Editing a nanobody against a Pantoea NinX family phage protein

The target was a NinX family phage protein from Pantoea: MNKEGVMRNIAVKTDELTGAALDWAVADAIGLPKPKQVDGDGVWHRWYQPVLSNGEPWGSEECFHPSTDWSQCGPLINRFKVMVDHDFEDYSTPKEPCYAESNYYWAIGETELIAICRTIVKRHFGESVNVPAELVETA

The starting binder was a 114-residue nanobody: DVQLQESGGGLVQAGGSLRLSCAASGSISSFRVTGWWRQAPGKEREFVARIMRSGDILLADSVKGRFTISIDSAENTLALQMNRLKPEDTAVYYCFAVRYREYWGQGTQVTVSS

A model of the two together, with the target as the first chain:
């Protein structure tokens, strides 16, 4: 982050994205408007409410977090024709049992939402994506 | 750790056939997904085919009707039968498999002469 609070981007492997960084990358992939300034509460991807059919915004600002919210992730399945699968075989508990695939791109994740979101990001940006560094750096 | 080894590549005339195999050091039935990607000189990698543990098959449009993917449980191998080969099928073919992570083979060269 520079002096003016402008976010600095860093390249992250798409298959390693989680949390706010993943949500940011999905928003970027689907063309959602990004916040004009850093959220004082530390939510870098906080934006924008749905629009009515006439293009007018309605309701209050809403956080976009499809990697943890089925109501936000669900519509993306049909939009990107995402296939989702799970490892139900009796191996030891796998860390990333969920698989998603769209347009020949695929990803795995701890949850269906993570796998779906990673797949969408990968089909759009490939194996690497630029995200604000603050969303990745944690302790 | 899992190792994948491709075999069966080579030089063939257009219209000919080749069968690629991919041997796994572990049980191939343990992978949820297995398949093939290819890379021609100077081009990006291209999806070819994958088969799910359930038997569900996906082929790239460019190879539908010509390529068949299968698993031979008795030999513990993944196979790609390539028929009616064209010069544009010339590439290094990579086997891949997914379990808790993705695994890739070293590649096998397929060259189709006109």
């Amino acid at each position: 982050m520079n002096k003016e609070g402008v976010m600095r981007n860093i390249a992250v492997k798409t298959d390693e994205l989680t949390g706010a960084a993943l949500d940011w990358a999905v928003a970027d992939a689907i063309g959602l408007p990004k916040p004009k300034q850093v959220d004082g509460d530390g939510v870098w991807h906080r934006w924008y409410q749905p629009v009515l059919s006439n293009g007018e915004p309605w309701g209050s600002e809403e956080c976009f977090h499809p990697s943890t919210d089925w109501s936000q992730c669900g519509p993306l399945i049909n939009r990107f024709k995402v296939m989702v699968d799970h490892d139900f075989e009796d191996y030891s508990t796998p860390k990333e049992p969920c698989y998603a695939e769209s347009n020949y791109y695929w990803a795995i994740g701890e949850t269906e939402l993570i796998a779906i979101c990673r797949t969408i990001v990968k089909r759009h940006f490939g194996e690497s994506v630029n995200v604000p560094a603050e969303l990745v750096e944690t302790a | 750790d899992v190792q994948l080894q491709e075999s069966g590549g080579g030089l063939v005339q257009a219209g000919g056939s080749l069968r690629l195999s991919c041997a796994a050091s572990g049980s191939i039935s343990s992978f949820r997904v297995t398949g093939w990607w290819r890379q021609a000189p100077g081009k990006e990698r291209e999806f070819v085919a994958r088969i799910m543990r359930s038997g569900d098959i996906l082929l790239a449009d460019s190879v539908k009707g010509r390529f068949t993917i299968s698993i031979d449980s008795a030999e513990n191998t993944l196979a790609l039968q390539m028929n009616r080969l064209k010069p544009e099928d010339t590439a290094v073919y990579y086997c891949f498999a997914v379990r808790y992570r993705e695994y890739w083979g070293q590649g096998t060269q397929v060259t189709v002469s006109s």

The site covered target strand residues K13, M83, D85, H86, Y99, E101, Y105, W106 and I108, helix residues D15, E16 and K122, and loop residues D87, P97, Y104 and E127. Numbering is sequential along each chain rather than by an antibody scheme, and residues below are the binder's unless marked as the target's. None of these binders was made or assayed; structures and outcomes alike are predictions. Each trial edited the best design so far, called the baseline.

Trial 1 combined R50N in CDR2 with F96P and E102L in CDR3, and the variant's predicted grip on the target loosened. Neither it nor the starting binder could be placed reliably on the target, so contacts could not explain the difference. The starting binder remained the baseline.

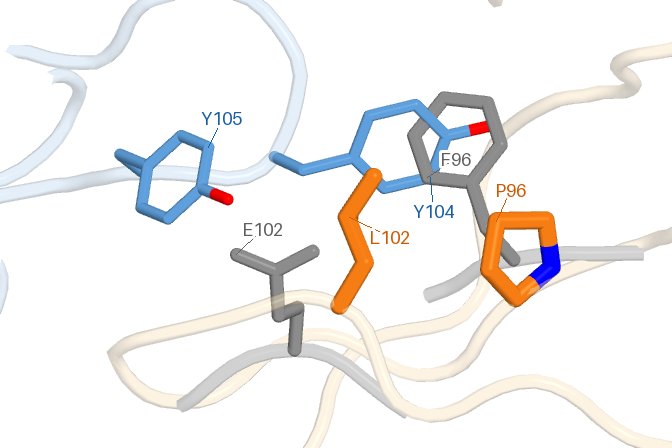
E102L and F96P near target Y104 and Y105, with the old binder overlaid on the new pose, old side chains gray, new ones orange and target residues blue. These views use one predicted model apiece and draw its polar contacts as dashes; the text goes by what most predictions agree on, which may be fewer bonds.

Trial 2 made V33A in CDR1, S54G in CDR2 and V98L in CDR3, which together were predicted to enhance affinity. A credible pose appeared, with L98 resting against target Y99, while A33 and G54 made no consistent contact. The longer leucine may have reached the aromatic ring better than valine, though no edit was tested alone. All three were carried forward.

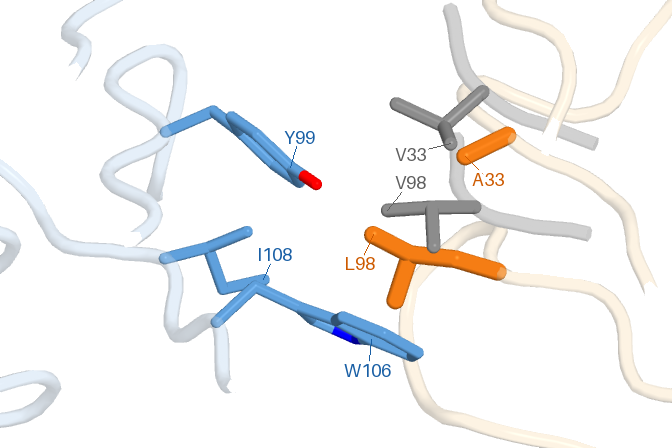
V98L and V33A with target Y99, W106 and I108.

In trial 3, the binder bearing M52T and E102Y was predicted to underperform the baseline by a wide margin. M52 in CDR2 had lain against target D85 and Y99, and E102 had touched and hydrogen-bonded to target W106. The variant had no dependable pose, perhaps because threonine was too short and polar or tyrosine too bulky. The edits were dropped.

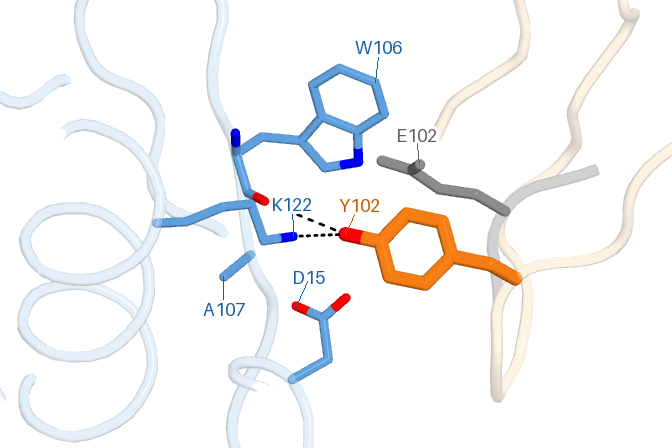
E102Y with target D15, W106, A107 and K122.

Trial 4, carrying R32K, R50G, L58F and F96S, was modelled as a much weaker binder and discarded. R32 in CDR1 had contacted target D87 and P97 and hydrogen-bonded to the target backbone at E96 and P97. R50 had formed a salt bridge with target E101, while L58 in CDR2 met target Y104 and F96 met target W106. No reliable placement survived. Glycine removed a charge and serine a hydrophobic surface, so either could have contributed.

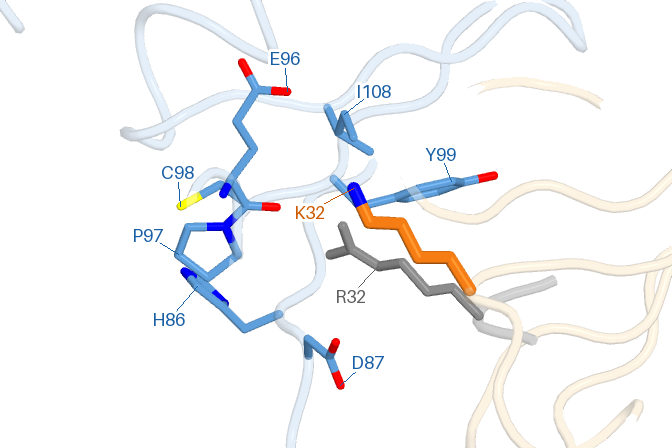
R32K overlaid on the baseline pose, near target D87, E96, P97 and Y99.

Introduced into the baseline in trial 5, R50K, R53I, L59E and L98S produced a large predicted loss in binding and were not kept. In CDR2, R50 and R53 had paired with target E101 and D87 respectively, and L59 had grazed target Y104. The variant's position was uncertain. Isoleucine cannot form a salt bridge, and serine was probably a poor substitute for L98 against target Y99.

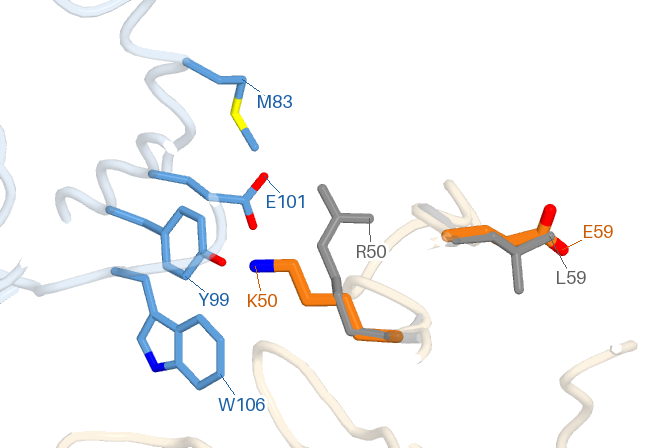
R50K and L59E overlaid on the baseline pose, with target M83, Y99, E101 and W106.

Trial 6 paired R53M with E102W, and the computed grip loosened sharply, leaving the baseline unchanged. R53 had bridged to target D87 and leaned on target E89, and E102 had hydrogen-bonded to target W106. The variant found no clear pose. Methionine kept much of arginine's length without its charge, and tryptophan added considerable bulk, but their effects could not be separated.

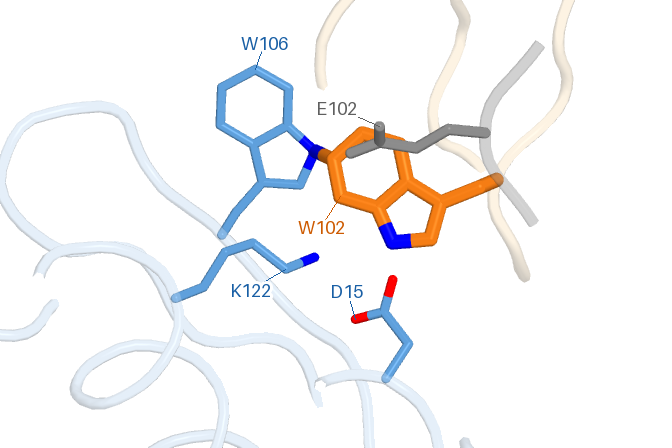
E102W with target D15, W106 and K122.

In trial 7, R53E, L58S and F96M were predicted to reduce affinity greatly and were rejected. The original residues had engaged target D87, Y104 and W106 respectively, whereas the variant could not be placed with confidence. Glutamate at 53 would probably be repelled by the acidic target D87 and E89, and serine at 58 would offer little to a tyrosine ring.

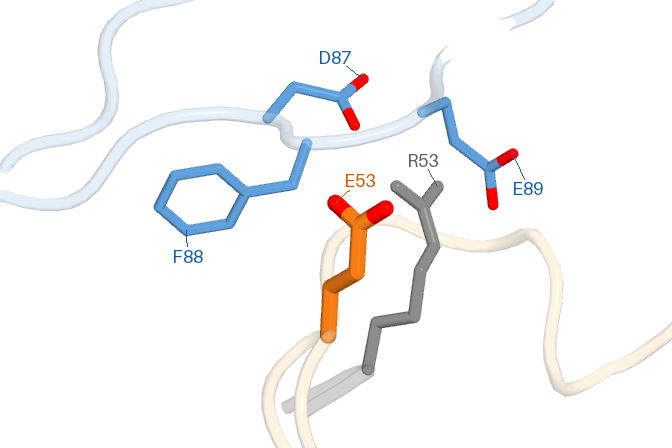
R53E overlaid on the baseline pose, near target D87, F88 and E89.

The trial 8 binder, bearing R53S, L58M, L59F and E102D, fell far below the baseline in the prediction and was set aside. No trustworthy pose remained. Serine gave up the charge facing target D87, both leucines near target Y104 changed shape, and the shorter aspartate may not have reached target W106.

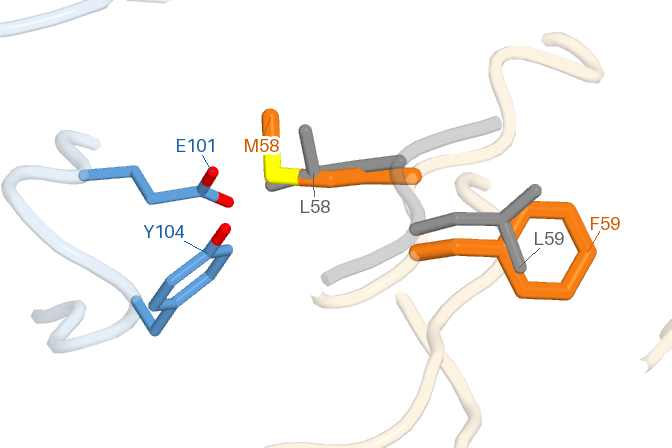
L58M and L59F with target E101 and Y104.

Trial 9, with L58M and L59P, gave a much weaker predicted binder, so the baseline stood. L58 had packed against target Y104 and L59 had only brushed it, yet the variant lacked a settled pose. Proline removes a backbone hydrogen-bond donor and may have distorted the segment presenting residue 58, although methionine itself could also have been responsible.

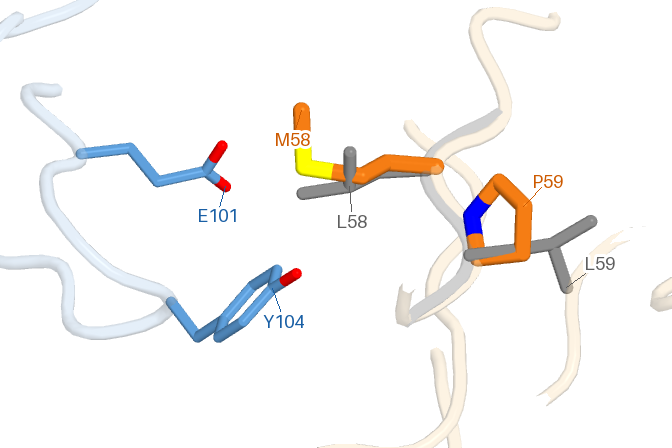
L58M and L59P overlaid on the baseline pose, with target E101 and Y104.

Introduced in trial 10, M52L and R53K produced a predicted gain in binding. L52 kept methionine's contact with target Y99 but not with target D85. Where R53 had bridged to target D87 and merely touched target E89, K53 formed salt bridges with both. Unlike the earlier replacements at 53, lysine preserved the positive charge, which plausibly suited this acidic patch, though leucine may have shared the credit. Both edits entered the baseline.

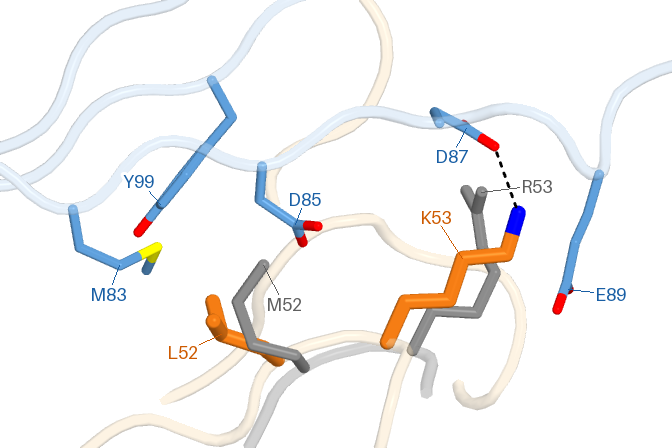
R53K and M52L with target D85, D87, E89 and Y99.

Trial 11 made F96V and Y100R in CDR3, and the modelled grip tightened. V96 still met target W106, so that contact did not require an aromatic partner. Y100 had rested on target P94, whereas R100 only skimmed target D15, E96 and I108. Elsewhere, R32 traded its hydrogen bonds to the target backbone for a salt bridge with target D85 and packing on target Y99 and I108, while framework W37 lost contact with target W106. The gain may have come from this rearrangement, or from added positive charge near acidic residues. Both edits were kept.

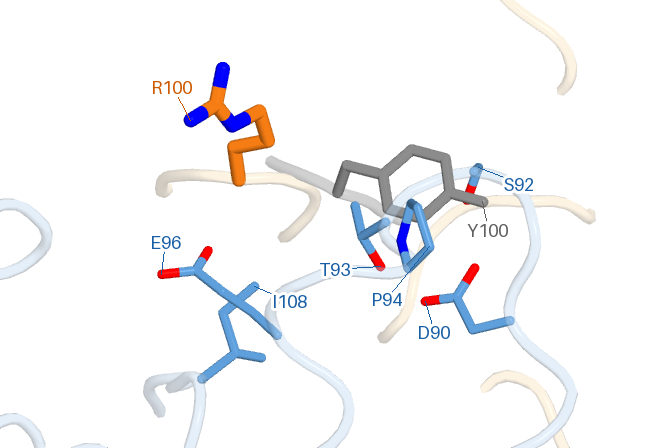
Y100R with target D90, P94, E96 and I108.

In trial 12, R32L and R101H were predicted to cut affinity severely. L32 retained contact with target D87 but lost the salt bridge to target D85 and the packing on target Y99 and I108. In CDR3, R101 had touched target D15 and paired with target E16, whereas H101 made no lasting contact. Contacts from W37 to target Y104, L98 to target A107 and E102 to target D15 also disappeared. Losing anchors in separate loops probably unsettled the wider interface, and neither edit was retained.

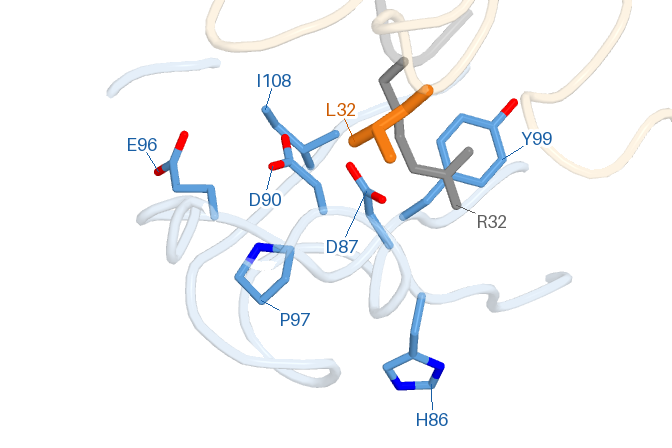
R32L with target D87, P97, Y99 and I108.

The trial 13 binder, bearing L58F, L98I, R99Y and R100Y, was computed to trail the baseline badly and was dropped. L98 had by then nestled among target Y99, W106, A107 and I108, and L58 lay on target Y104, while R99 and R100 made only glancing contacts. The variant had no convincing pose. Isoleucine branches closer to the backbone than leucine and may have fitted poorly, but the larger residue at 58 and the lost charges were also candidates.

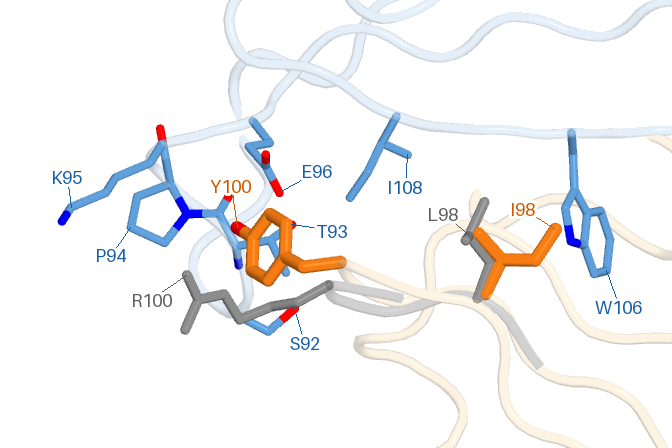
L98I and R100Y overlaid on the baseline pose, near target P94, E96, W106 and I108.

Trial 14, with L52F and L98W, yielded a far weaker binder in the model and was not carried forward. Both leucines had packed against target Y99, with L98 also reaching target W106, A107 and I108. Afterwards the binder could not be positioned reliably. Both replacements were hydrophobic, so crowding by the larger rings was the likelier problem.

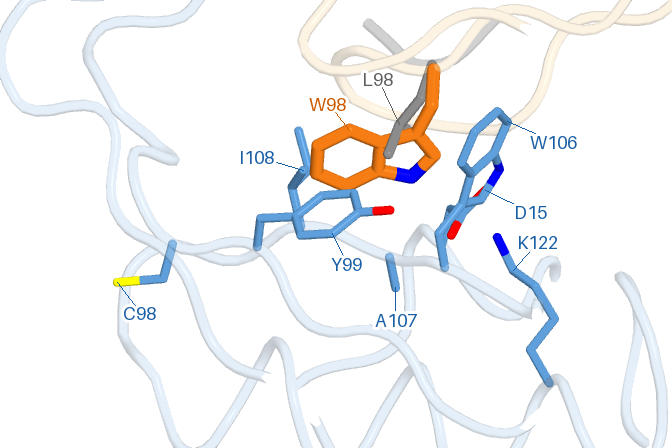
L98W overlaid on the baseline pose, near target Y99, W106, A107 and I108.

Introduced in trial 15, F31L, R99K, R101Y and E102T produced a gain in predicted binding. Position 31 in CDR1 made no steady contact either way, and position 99 still just grazed target I108. Y101 replaced the salt bridge to target E16 with a hydrogen bond and lay across target K13, D15 and E16.

E102 had made a salt bridge with target K122 and a backbone hydrogen bond with target D15, but its negative charge sat close to target D15 and E127. T102 hydrogen-bonded to target W106 and K122 and packed on target W106 and E127. A small neutral hydroxyl side chain plausibly kept the polar bonding without the repulsion, although this edit was not isolated. R32 lost contact with target I108, and L98 with target A107. All four edits joined the baseline.

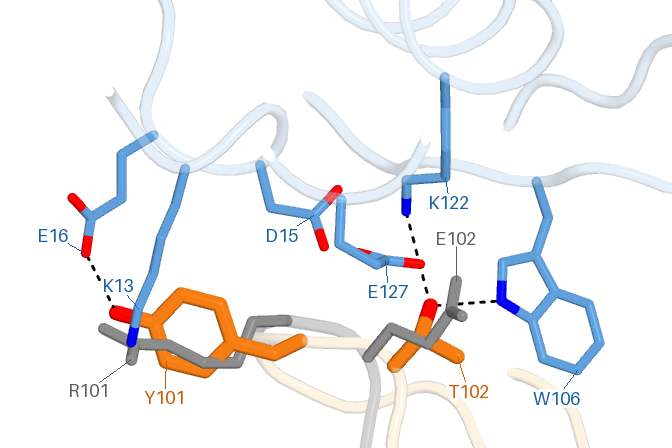
E102T and R101Y with target K13, D15, E16, W106, K122 and E127.

Trial 16 combined R50K, L58F, L98R and Y101R, and the predicted grip slackened greatly, so the baseline held. R50 had engaged target E101 and W106, L58 target Y104, and Y101 the patch around target E16, but the variant had no secure pose. Arginine at 101 had been accommodated in earlier baselines, so a likelier cause was the charge placed at 98, among the hydrophobic target Y99, W106 and I108. The CDR2 edits could not be excluded.

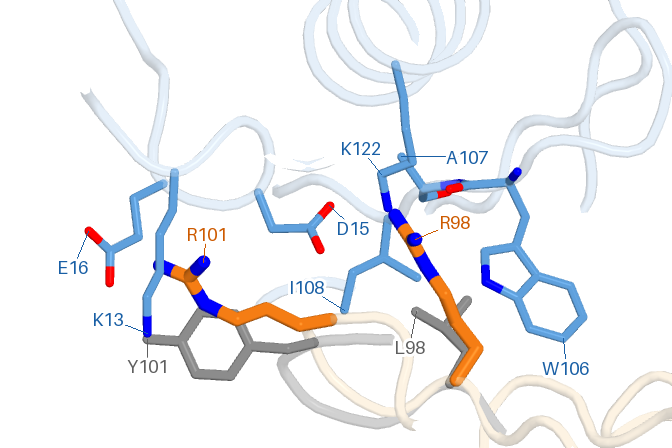
Y101R and L98R overlaid on the baseline pose, near target D15, E16, W106 and I108.

In trial 17, A33L, R50N and T102W were predicted to lower affinity steeply and were rejected. All three original residues had touched target W106, and no well-defined pose remained. Leucine and tryptophan may have crowded that ring, while asparagine could not preserve the salt bridge to target E101.

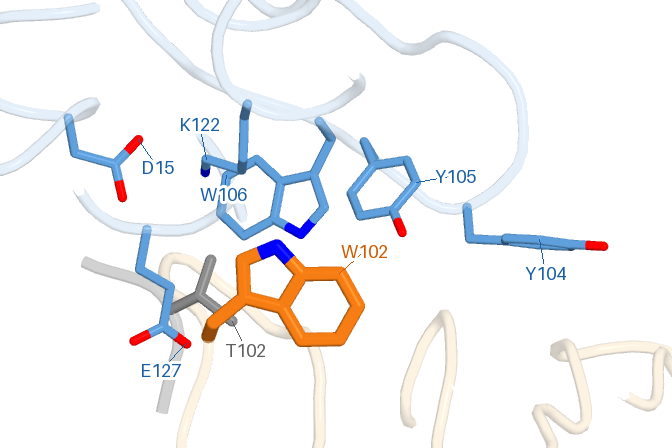
T102W with target D15, W106, K122 and E127.

The trial 18 binder, bearing S29T, A33V and L98V, was predicted to underperform the baseline heavily and was discarded. Position 29 in CDR1 had no stable contact before or after. V33 touched target Y99 as well as W106, while V98 kept target W106 and I108 but lost target Y99. R32 switched its salt bridge from target D85 to D87 and regained the target P97 backbone, and framework F47 picked up target W106. W37 lost target Y104, and Y101 lost target K13. Restoring both starting valines apparently shifted the interface, which agreed with trial 2 in suggesting that a small residue at 33 and leucine at 98 fitted better.

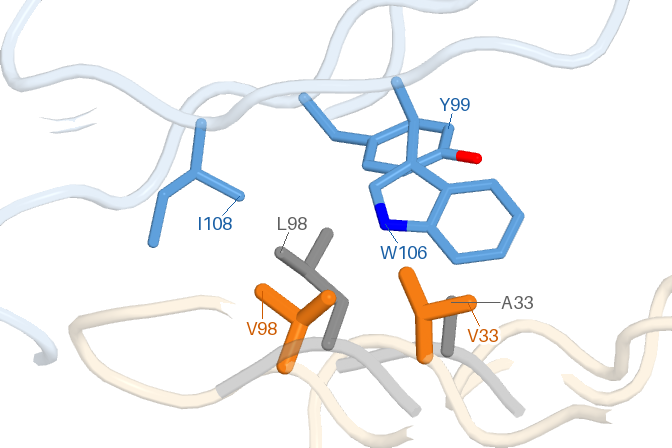
L98V and A33V with target Y99, W106 and I108.

The best design overall came from trial 15. It carried F31L, V33A, M52L, R53K, S54G, F96V, V98L, R99K, Y100R, R101Y and E102T, had a confidently modelled interface, and was predicted to bind far better than the start.

Its sequence was: DVQLQESGGGLVQAGGSLRLSCAASGSISSLRATGWWRQAPGKEREFVARILKGGDILLADSVKGRFTISIDSAENTLALQMNRLKPEDTAVYYCVALKRYTYWGQGTQVTVSS

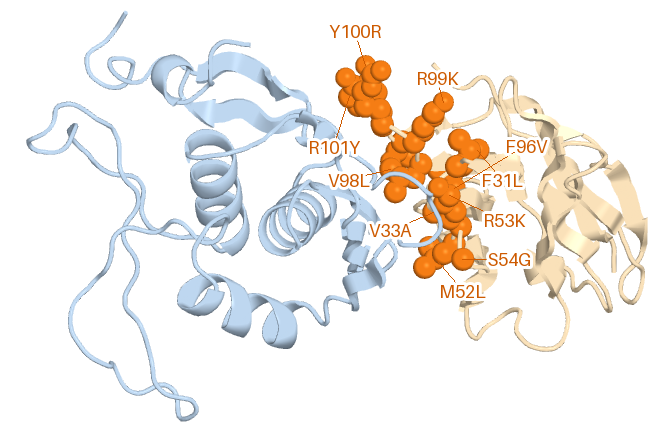
The final complex, with the target pale blue, the binder pale orange and side chains differing from the start as orange spheres.

For this target, the predictions favored modestly sized hydrophobic side chains around target Y99, W106 and I108: alanine at 33, leucine at 52 and 98, and valine at 96. Beside them, L58 and framework W37 and F47 covered target Y104. Positive charges were favored opposite the acids, with R32 facing target D85, R50 facing target E101 and K53 facing target D87. In CDR3, the preferred combination included tyrosine at 101 against target K13, D15 and E16, and a small, neutral hydrogen-bonding residue at 102 beside target W106 and K122.

The predictions disfavored variants that removed the positive charge at 32, 50 or 53, replaced leucine at 58 or 98, enlarged 33, or put a bulky residue at 102. Because every trial changed several residues, these preferences are inferences from combinations of edits.